# Fitting a Nanobody to a HicA Family Toxin

A site that mixes exposed hydrocarbon, backbone amides and charged side chains poses a chemical problem: a binder must cover the greasy groups without stranding polar ones away from water. The target here, a HicA family toxin of a type II toxin-antitoxin system from Bacteroidota, presented such a surface across loops, strands and helices. None of the binders was made or assayed, so all structures and outcomes are computed.

Target sequence: MFKYTANNLKKLETLLHEAGYIVRYEKGHFVSGYCVLEQKRVIVVNKYFEAESRINSLLEIMNQLPINEEELSEASRTFLAHNHLQTVKA

Starting nanobody (VHH): EVQLVESGGGLVQAGGSLRLSCAASGFTFSDYNFGWYRQAPGKQRVVVAAITNLGLPNSPDSVKGRFTISRDNAKNTVYLQMNSLKPEDTAVYYCAKIPPRNVLDVHWGQGTQVTVSS

Folding the sequences together gives this model.
């Protein structure tokens, strides 16, 4: 069961960084999402959403982006397994 | 041709409810994320709800607990249920089509007016 904690948010951010994504937090009027910006793969998260909603945004974006699990650290692979999180293969 | 047609807006008293609909055509509906934005006079257009192509909804703090987005892939329609409406919710409400891999490439509907009287 995935718990909506600051620690799990940080683990999710670490996993996404290992997969080659830059996670940015911005205040604004937009829907959180993925884009390519200046040749970088960027996930922009709207800080006007609560922490739980921000975590949900990252989980959903993760399910829409390719992630090669072989490139993840053992800690991140363990995190996926313990929380029953699935990824889209690269 | 991509089309998003909002409906269901109108005049409602504070504390009331409205359900907005967004009929979509011209693209594969199930491949996209959607959002509802609003724009009050003299203000910027701001997101009030979003839903992924997997059906997971999200809303900012300002409307949390009052607004619920949903989608019906069989009907190519996005909904916004708005409850406990306040005069500050008065705005033009826009449906938005959002590509999962390019959040910046937003396609807008024409909008529907919601007016909440005190």

Residues are numbered sequentially along each chain, without an antibody scheme. The nanobody engaged the target through its framework and all three complementarity-determining regions (CDRs). Each step made one mutation in the best binder so far, called the baseline.

## Step 1: N102M

Methionine replaced N102 in CDR3, whose backbone hydrogen-bonded to that of target Y34. With this mutation applied, predicted binding went down sharply, and the baseline stood. No reliable complex emerged. Methionine has the same backbone groups, so the asparagine side chain may have helped to shape the loop.

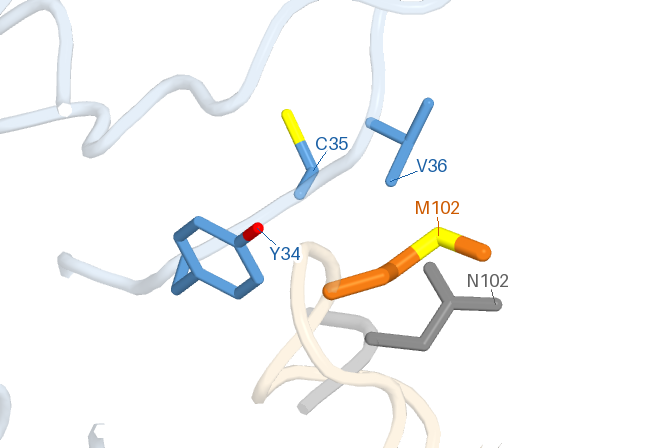
N102M is shown with the old side chain in gray, the new one in orange, and target Y34, C35 and V36 in blue. In every panel, a dashed line is a polar contact in that particular model; some don't hold up in repeat predictions, and the text doesn't count them.

## Step 2: R101S

Serine replaced R101 in CDR3, which lay against target Y34 and hydrogen-bonded to the backbone of target Q64. The prediction read as a gain in affinity, and R101S entered the baseline. Serine only grazed target Y34 and C35, so its contacts did not explain the gain. A smaller residue perhaps let the loop settle more easily.

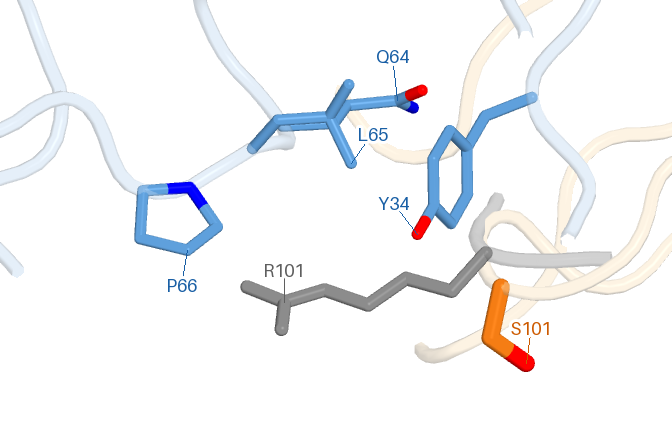
R101S is shown with target Y34, Q64, L65 and P66.

## Step 3: S59Y

S59 in CDR2, which brushed target F49 and S53, became tyrosine. Of baseline and variant, neither was predicted to be the better binder, so serine stayed. The ring made the same marginal contacts, suggesting that it found little to cover. Elsewhere, binder V103 gained packing against target V31, without evident benefit.

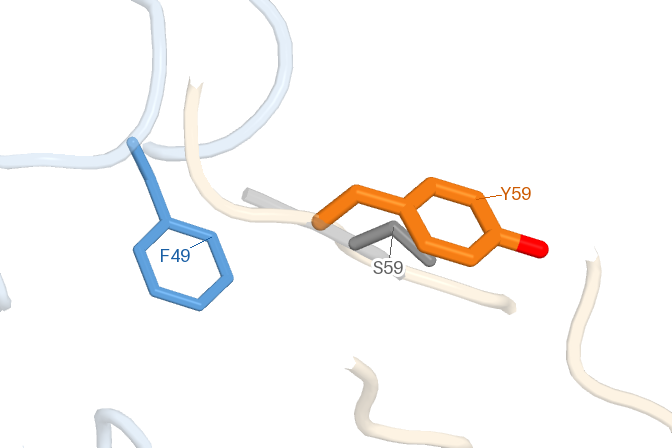
S59Y is shown with target F49.

## Step 4: N102H

Histidine replaced binder N102, now only lightly touching target Y34 and C35. The variant's modelled grip was far looser than before, and it was set aside. It could not be placed reliably on the target. Such faint contacts could hardly account for the loss, which again suggested a role in loop shape.

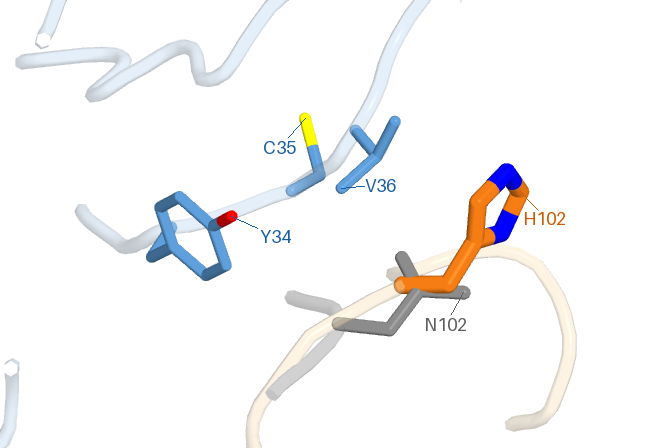
N102H is overlaid on the baseline's pose with target Y34, C35 and V36.

## Step 5: S59T

Binder S59, at the fringe of target F49 and S53, became threonine. The computed interface was about as stable as before, and the baseline was unchanged. Threonine skimmed the same residues. With both a methyl group and a ring tolerated, this position appeared peripheral.

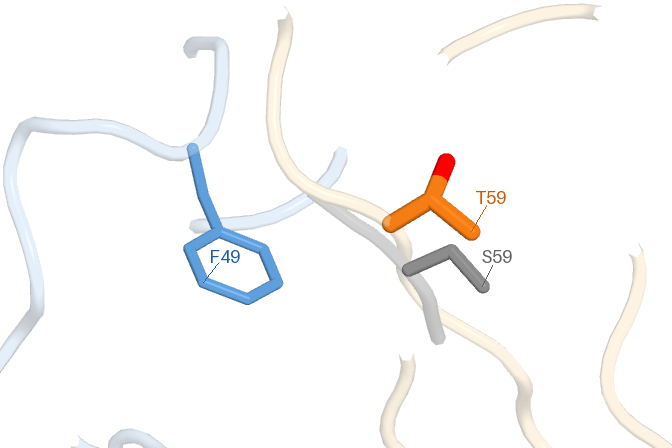
S59T is shown with target F49.

## Step 6: T52N

Asparagine replaced T52 in CDR2, which rested against E60 on a target helix. Relative to the baseline, this made a far poorer predicted binder, and threonine stayed. No dependable binding mode was found. Both residues are polar, so threonine's compact shape or the placement of its hydroxyl probably mattered.

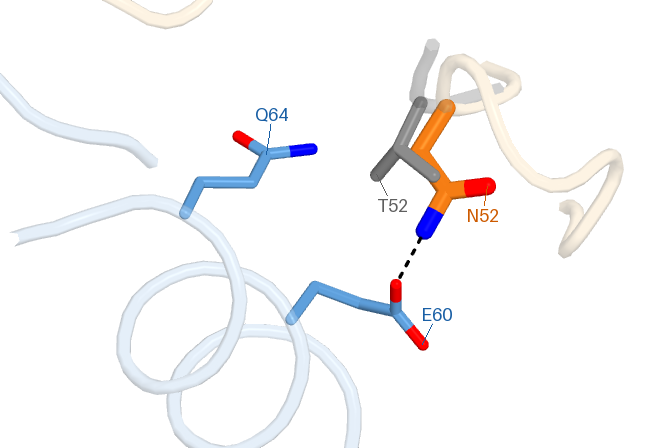
T52N is shown with target E60 and Q64.

## Step 7: I98Q

I98 in CDR3, packed against V31 in a target loop, became glutamine. Predicted binding fell steeply, and the mutation was dropped. The variant's position on the target was uncertain. An amide against valine would likely give up water without gaining a hydrogen bond in return.

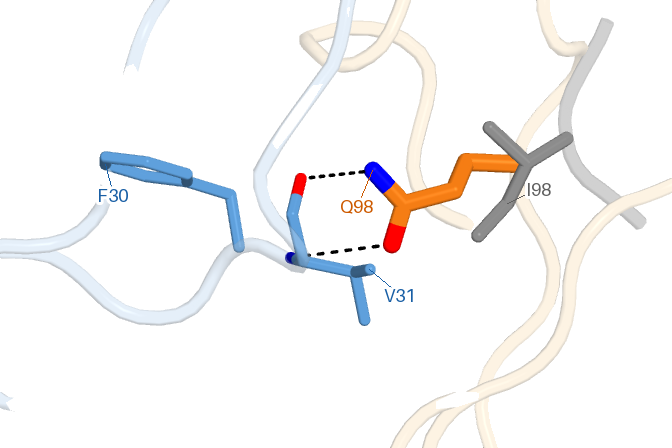
I98Q is shown with target F30 and V31.

## Step 8: I98T

Threonine replaced binder I98 at the same contact with target V31. The calculation pointed to a large loss in affinity, so isoleucine remained. No trustworthy complex resulted. Threonine branches at the beta carbon as isoleucine does, but is shorter and polar, so branching alone was apparently insufficient.

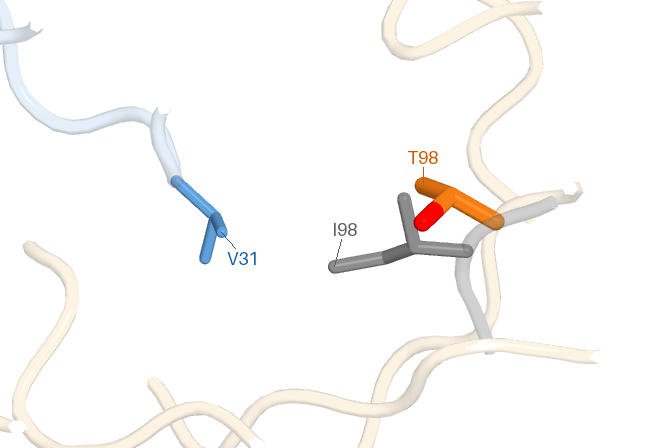
I98T is shown with target V31.

## Step 9: L54R

Arginine replaced L54 in CDR2, which scarcely reached target N63. Of the two designs, the better predicted binder was the variant, and R54 joined S101 in the baseline. Arginine formed a salt bridge with target E60, and both hydrogen-bonded to and lay against N63. Its long chain and positive tip probably suited this polar stretch of helix, where leucine's side chain could offer neither charge nor hydrogen bonds.

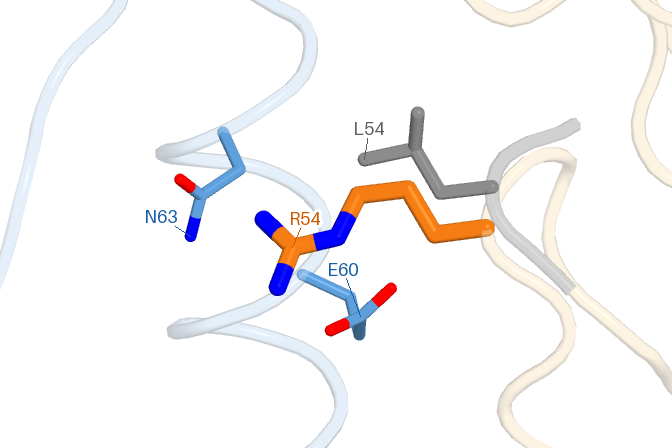
L54R is shown with target E60 and N63.

## Step 10: N53G

N53 in CDR2, hydrogen-bonded to target Q64, became glycine. The modelled grip was looser than before, and asparagine was kept. Glycine made no persistent target contact, although binder N58 gained packing against target S53. The missing hydrogen bond was the likely cost, perhaps compounded by a more flexible backbone.

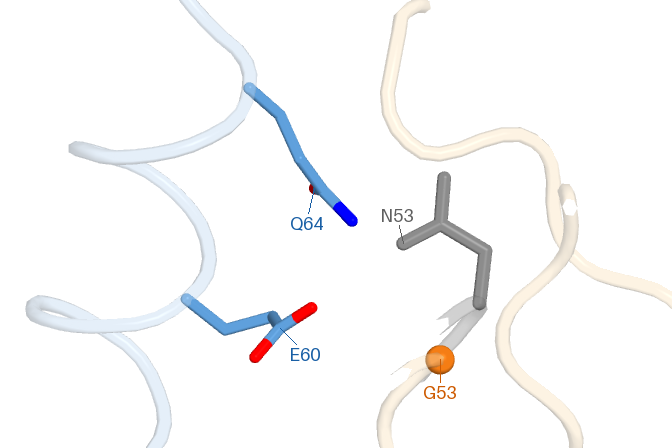
N53G is shown with target E60 and Q64.

## Step 11: I98E

Glutamate replaced binder I98 beside target V31. The interface was predicted to be far less stable, and the baseline held. The model settled on no convincing arrangement. Burying a charge against hydrocarbon is costly, and the glutamine, threonine and glutamate results together implied a need for a nonpolar residue.

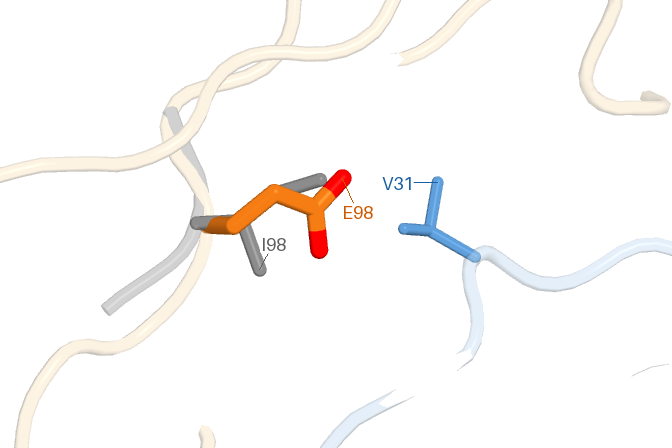
I98E is overlaid on the baseline's pose with target V31.

## Step 12: N102M

Methionine again replaced binder N102, which grazed target Y34 and C35 in a baseline now carrying S101 and R54. This made a far poorer predicted binder, which was discarded. Its placement was again unreliable, suggesting that the difficulty with methionine did not depend on those two mutations.

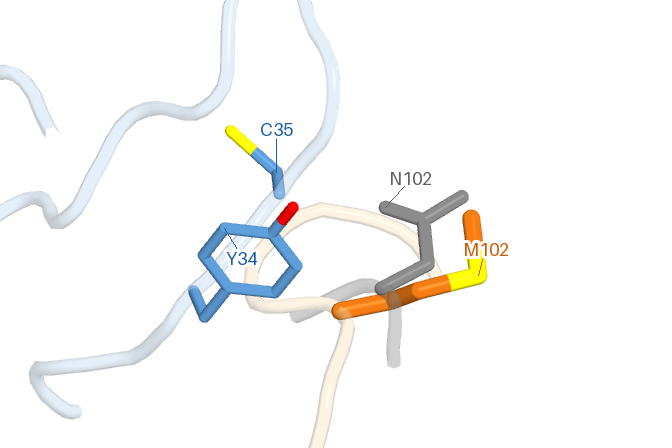
N102M is shown with target Y34 and C35.

## Step 13: N102L

Binder N102, still at the edge of target Y34 and C35, became leucine. Computed binding went down greatly, and asparagine stayed. No contacts could be assigned with confidence. Leucine is close to asparagine in size, so the small amide itself may have supported the loop in a way that leucine, methionine and histidine could not.

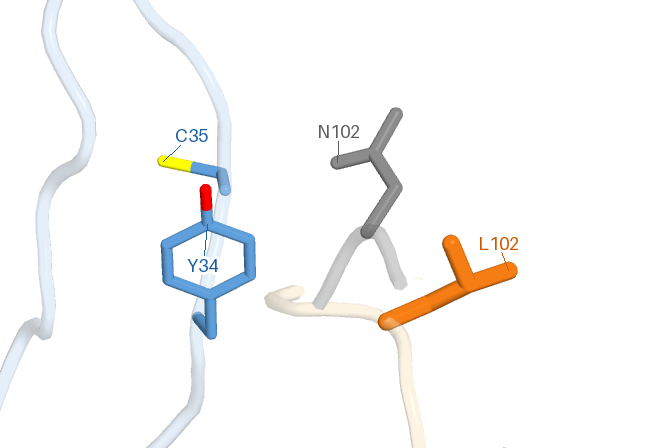
N102L is shown with target Y34 and C35.

## Step 14: P100A

Alanine replaced P100 in CDR3, which sat against target Q64. The prediction indicated a loss in affinity, and proline was retained. Alanine still met Q64, but binder Y37 lost its hydrogen bond to the backbone of target V31, and binder V103 lost its packing against target C35. Proline's rigid ring may therefore have steadied the interface beyond its own contact.

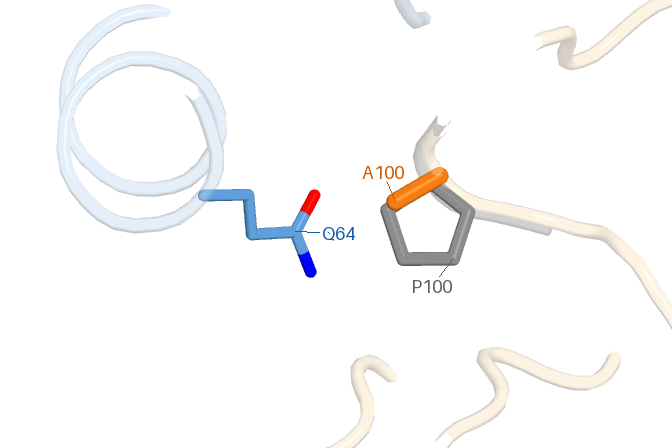
P100A is shown with target Q64.

## Step 15: R54Y

Tyrosine replaced binder R54, the partner of target E60 and N63. Of the two designs, the baseline was by far the better predicted binder and was kept. The variant had no well-defined docking position. A neutral ring could not preserve the salt bridge, and its stiff bulk may also have fitted poorly against the helix.

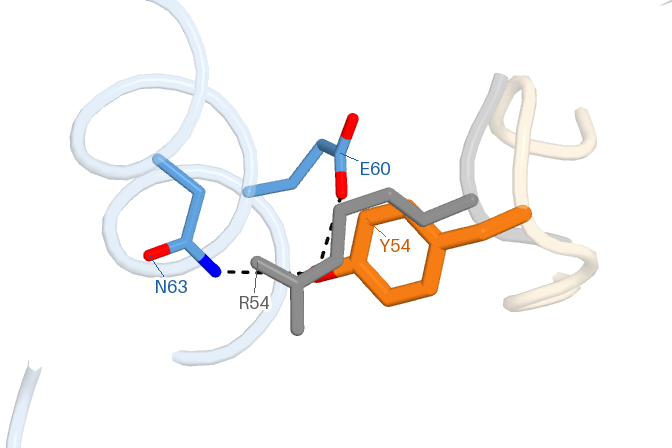
R54Y is shown with target E60 and N63.

## Step 16: L56V

L56 in CDR2, which leaned on target E60, became valine. The expected grip was no tighter or looser than before, so leucine stayed. Valine also packed against E60, suggesting that either aliphatic side chain supplied enough surface.

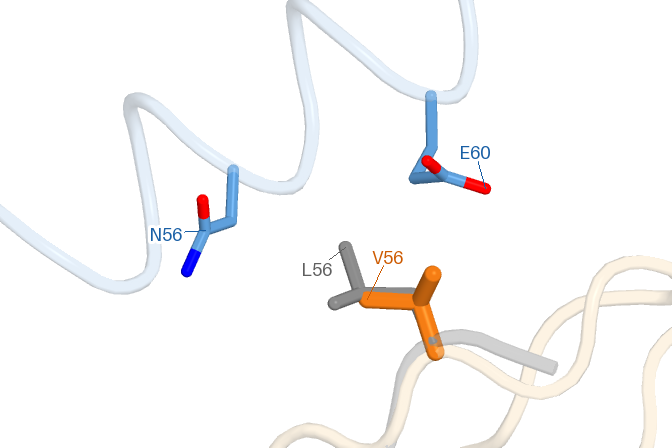
L56V is shown with target N56 and E60.

## Step 17: R54T

Binder R54, which spanned target E60 and N63, became threonine. The modelled interface was less stable, and arginine remained. Threonine hydrogen-bonded to E60 but lacked the salt bridge and the N63 contacts. Hydrogen bonds from binder N33 to target Q64 and from binder T52 to target E60 also disappeared. A short, neutral donor seemed only a partial substitute for arginine's reach and charge.

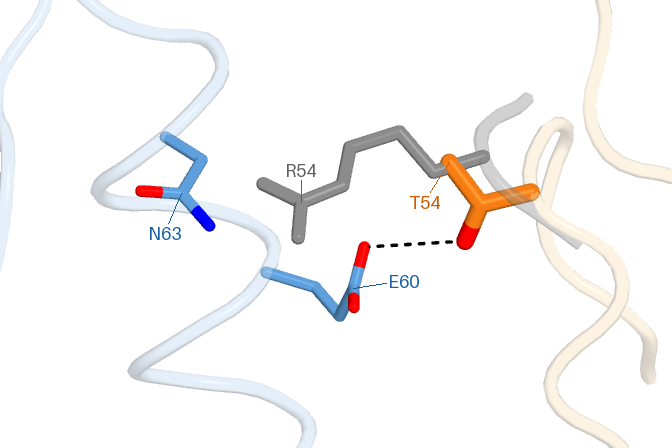
R54T is shown with target E60 and N63.

## Step 18: L104F

Phenylalanine replaced L104 in CDR3, which lay against C35 on a target strand. Relative to the baseline, this made a better predicted binder, and F104 was carried forward. The ring reached target F30 and V44 as well as C35. Covering this wider hydrophobic patch apparently outweighed the packing lost between binder D61 and target E50, and between binder V103 and target C35.

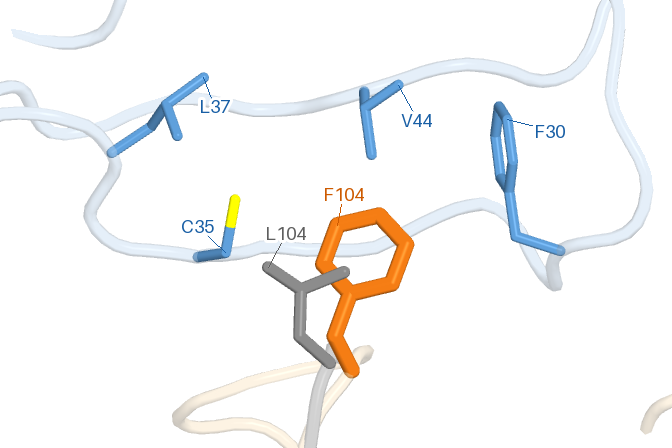
L104F is shown with target F30, C35, L37 and V44.

## Step 19: V103T

Threonine replaced V103 in CDR3, which nestled against target V31, G33 and Y34 and shared a backbone hydrogen bond with Y34. Predicted binding dropped sharply, and valine was kept. No credible complex was obtained. Because the two side chains have nearly the same shape, the likely cause was a hydroxyl placed where a methyl group had been sheltered from water.

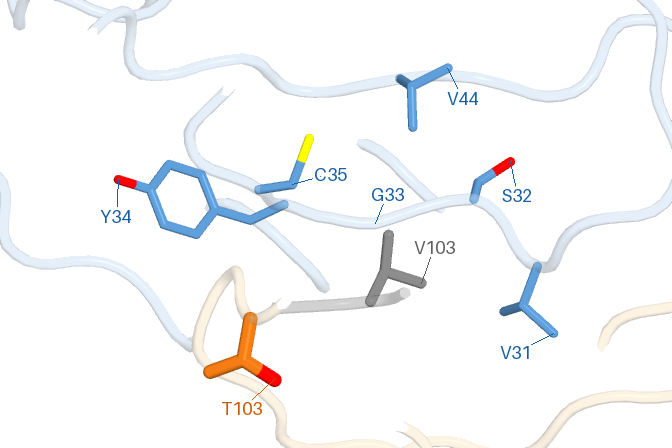
V103T is overlaid on the baseline's pose with target V31, S32, G33, Y34, C35 and V44.

## The resulting design

The best design was the baseline from step 18, carrying R101S, L54R and L104F. It was predicted to bind far better than the start, with a confidently modelled interface.

Final sequence: EVQLVESGGGLVQAGGSLRLSCAASGFTFSDYNFGWYRQAPGKQRVVVAAITNRGLPNSPDSVKGRFTISRDNAKNTVYLQMNSLKPEDTAVYYCAKIPPSNVFDVHWGQGTQVTVSS

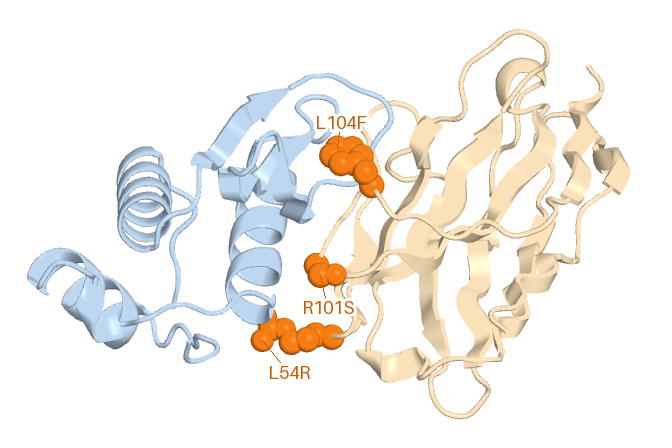
The final complex is shown with the target in pale blue, the binder in pale orange, and side chains that differ from the start as orange spheres.

## What this target wants from a binder

Over the target's loop and strand patch of F30, V31, Y34, C35 and V44, the predictions favored nonpolar binder residues: aliphatic I98 and V103, and aromatic F104. Framework Y37, V47 and P60 extended the packing around target V31 and F49, although they were never varied.

Along the target helix bearing E60, N63 and Q64, the predictions favored polar partners: long, positive R54, compact T52 and hydrogen-bonding N53. Within CDR3 they favored P100, serine over arginine at 101, and N102, possibly for the sake of loop shape. Binder positions 56 and 59 tolerated the mutations tried.

The changes to avoid, by these predictions, were polar groups at binder positions 98 and 103, neutral replacements for R54, asparagine at 52, and added flexibility at 53 or 100. N102 was also best left alone: it hardly touched the target, yet every replacement tried brought a large predicted loss.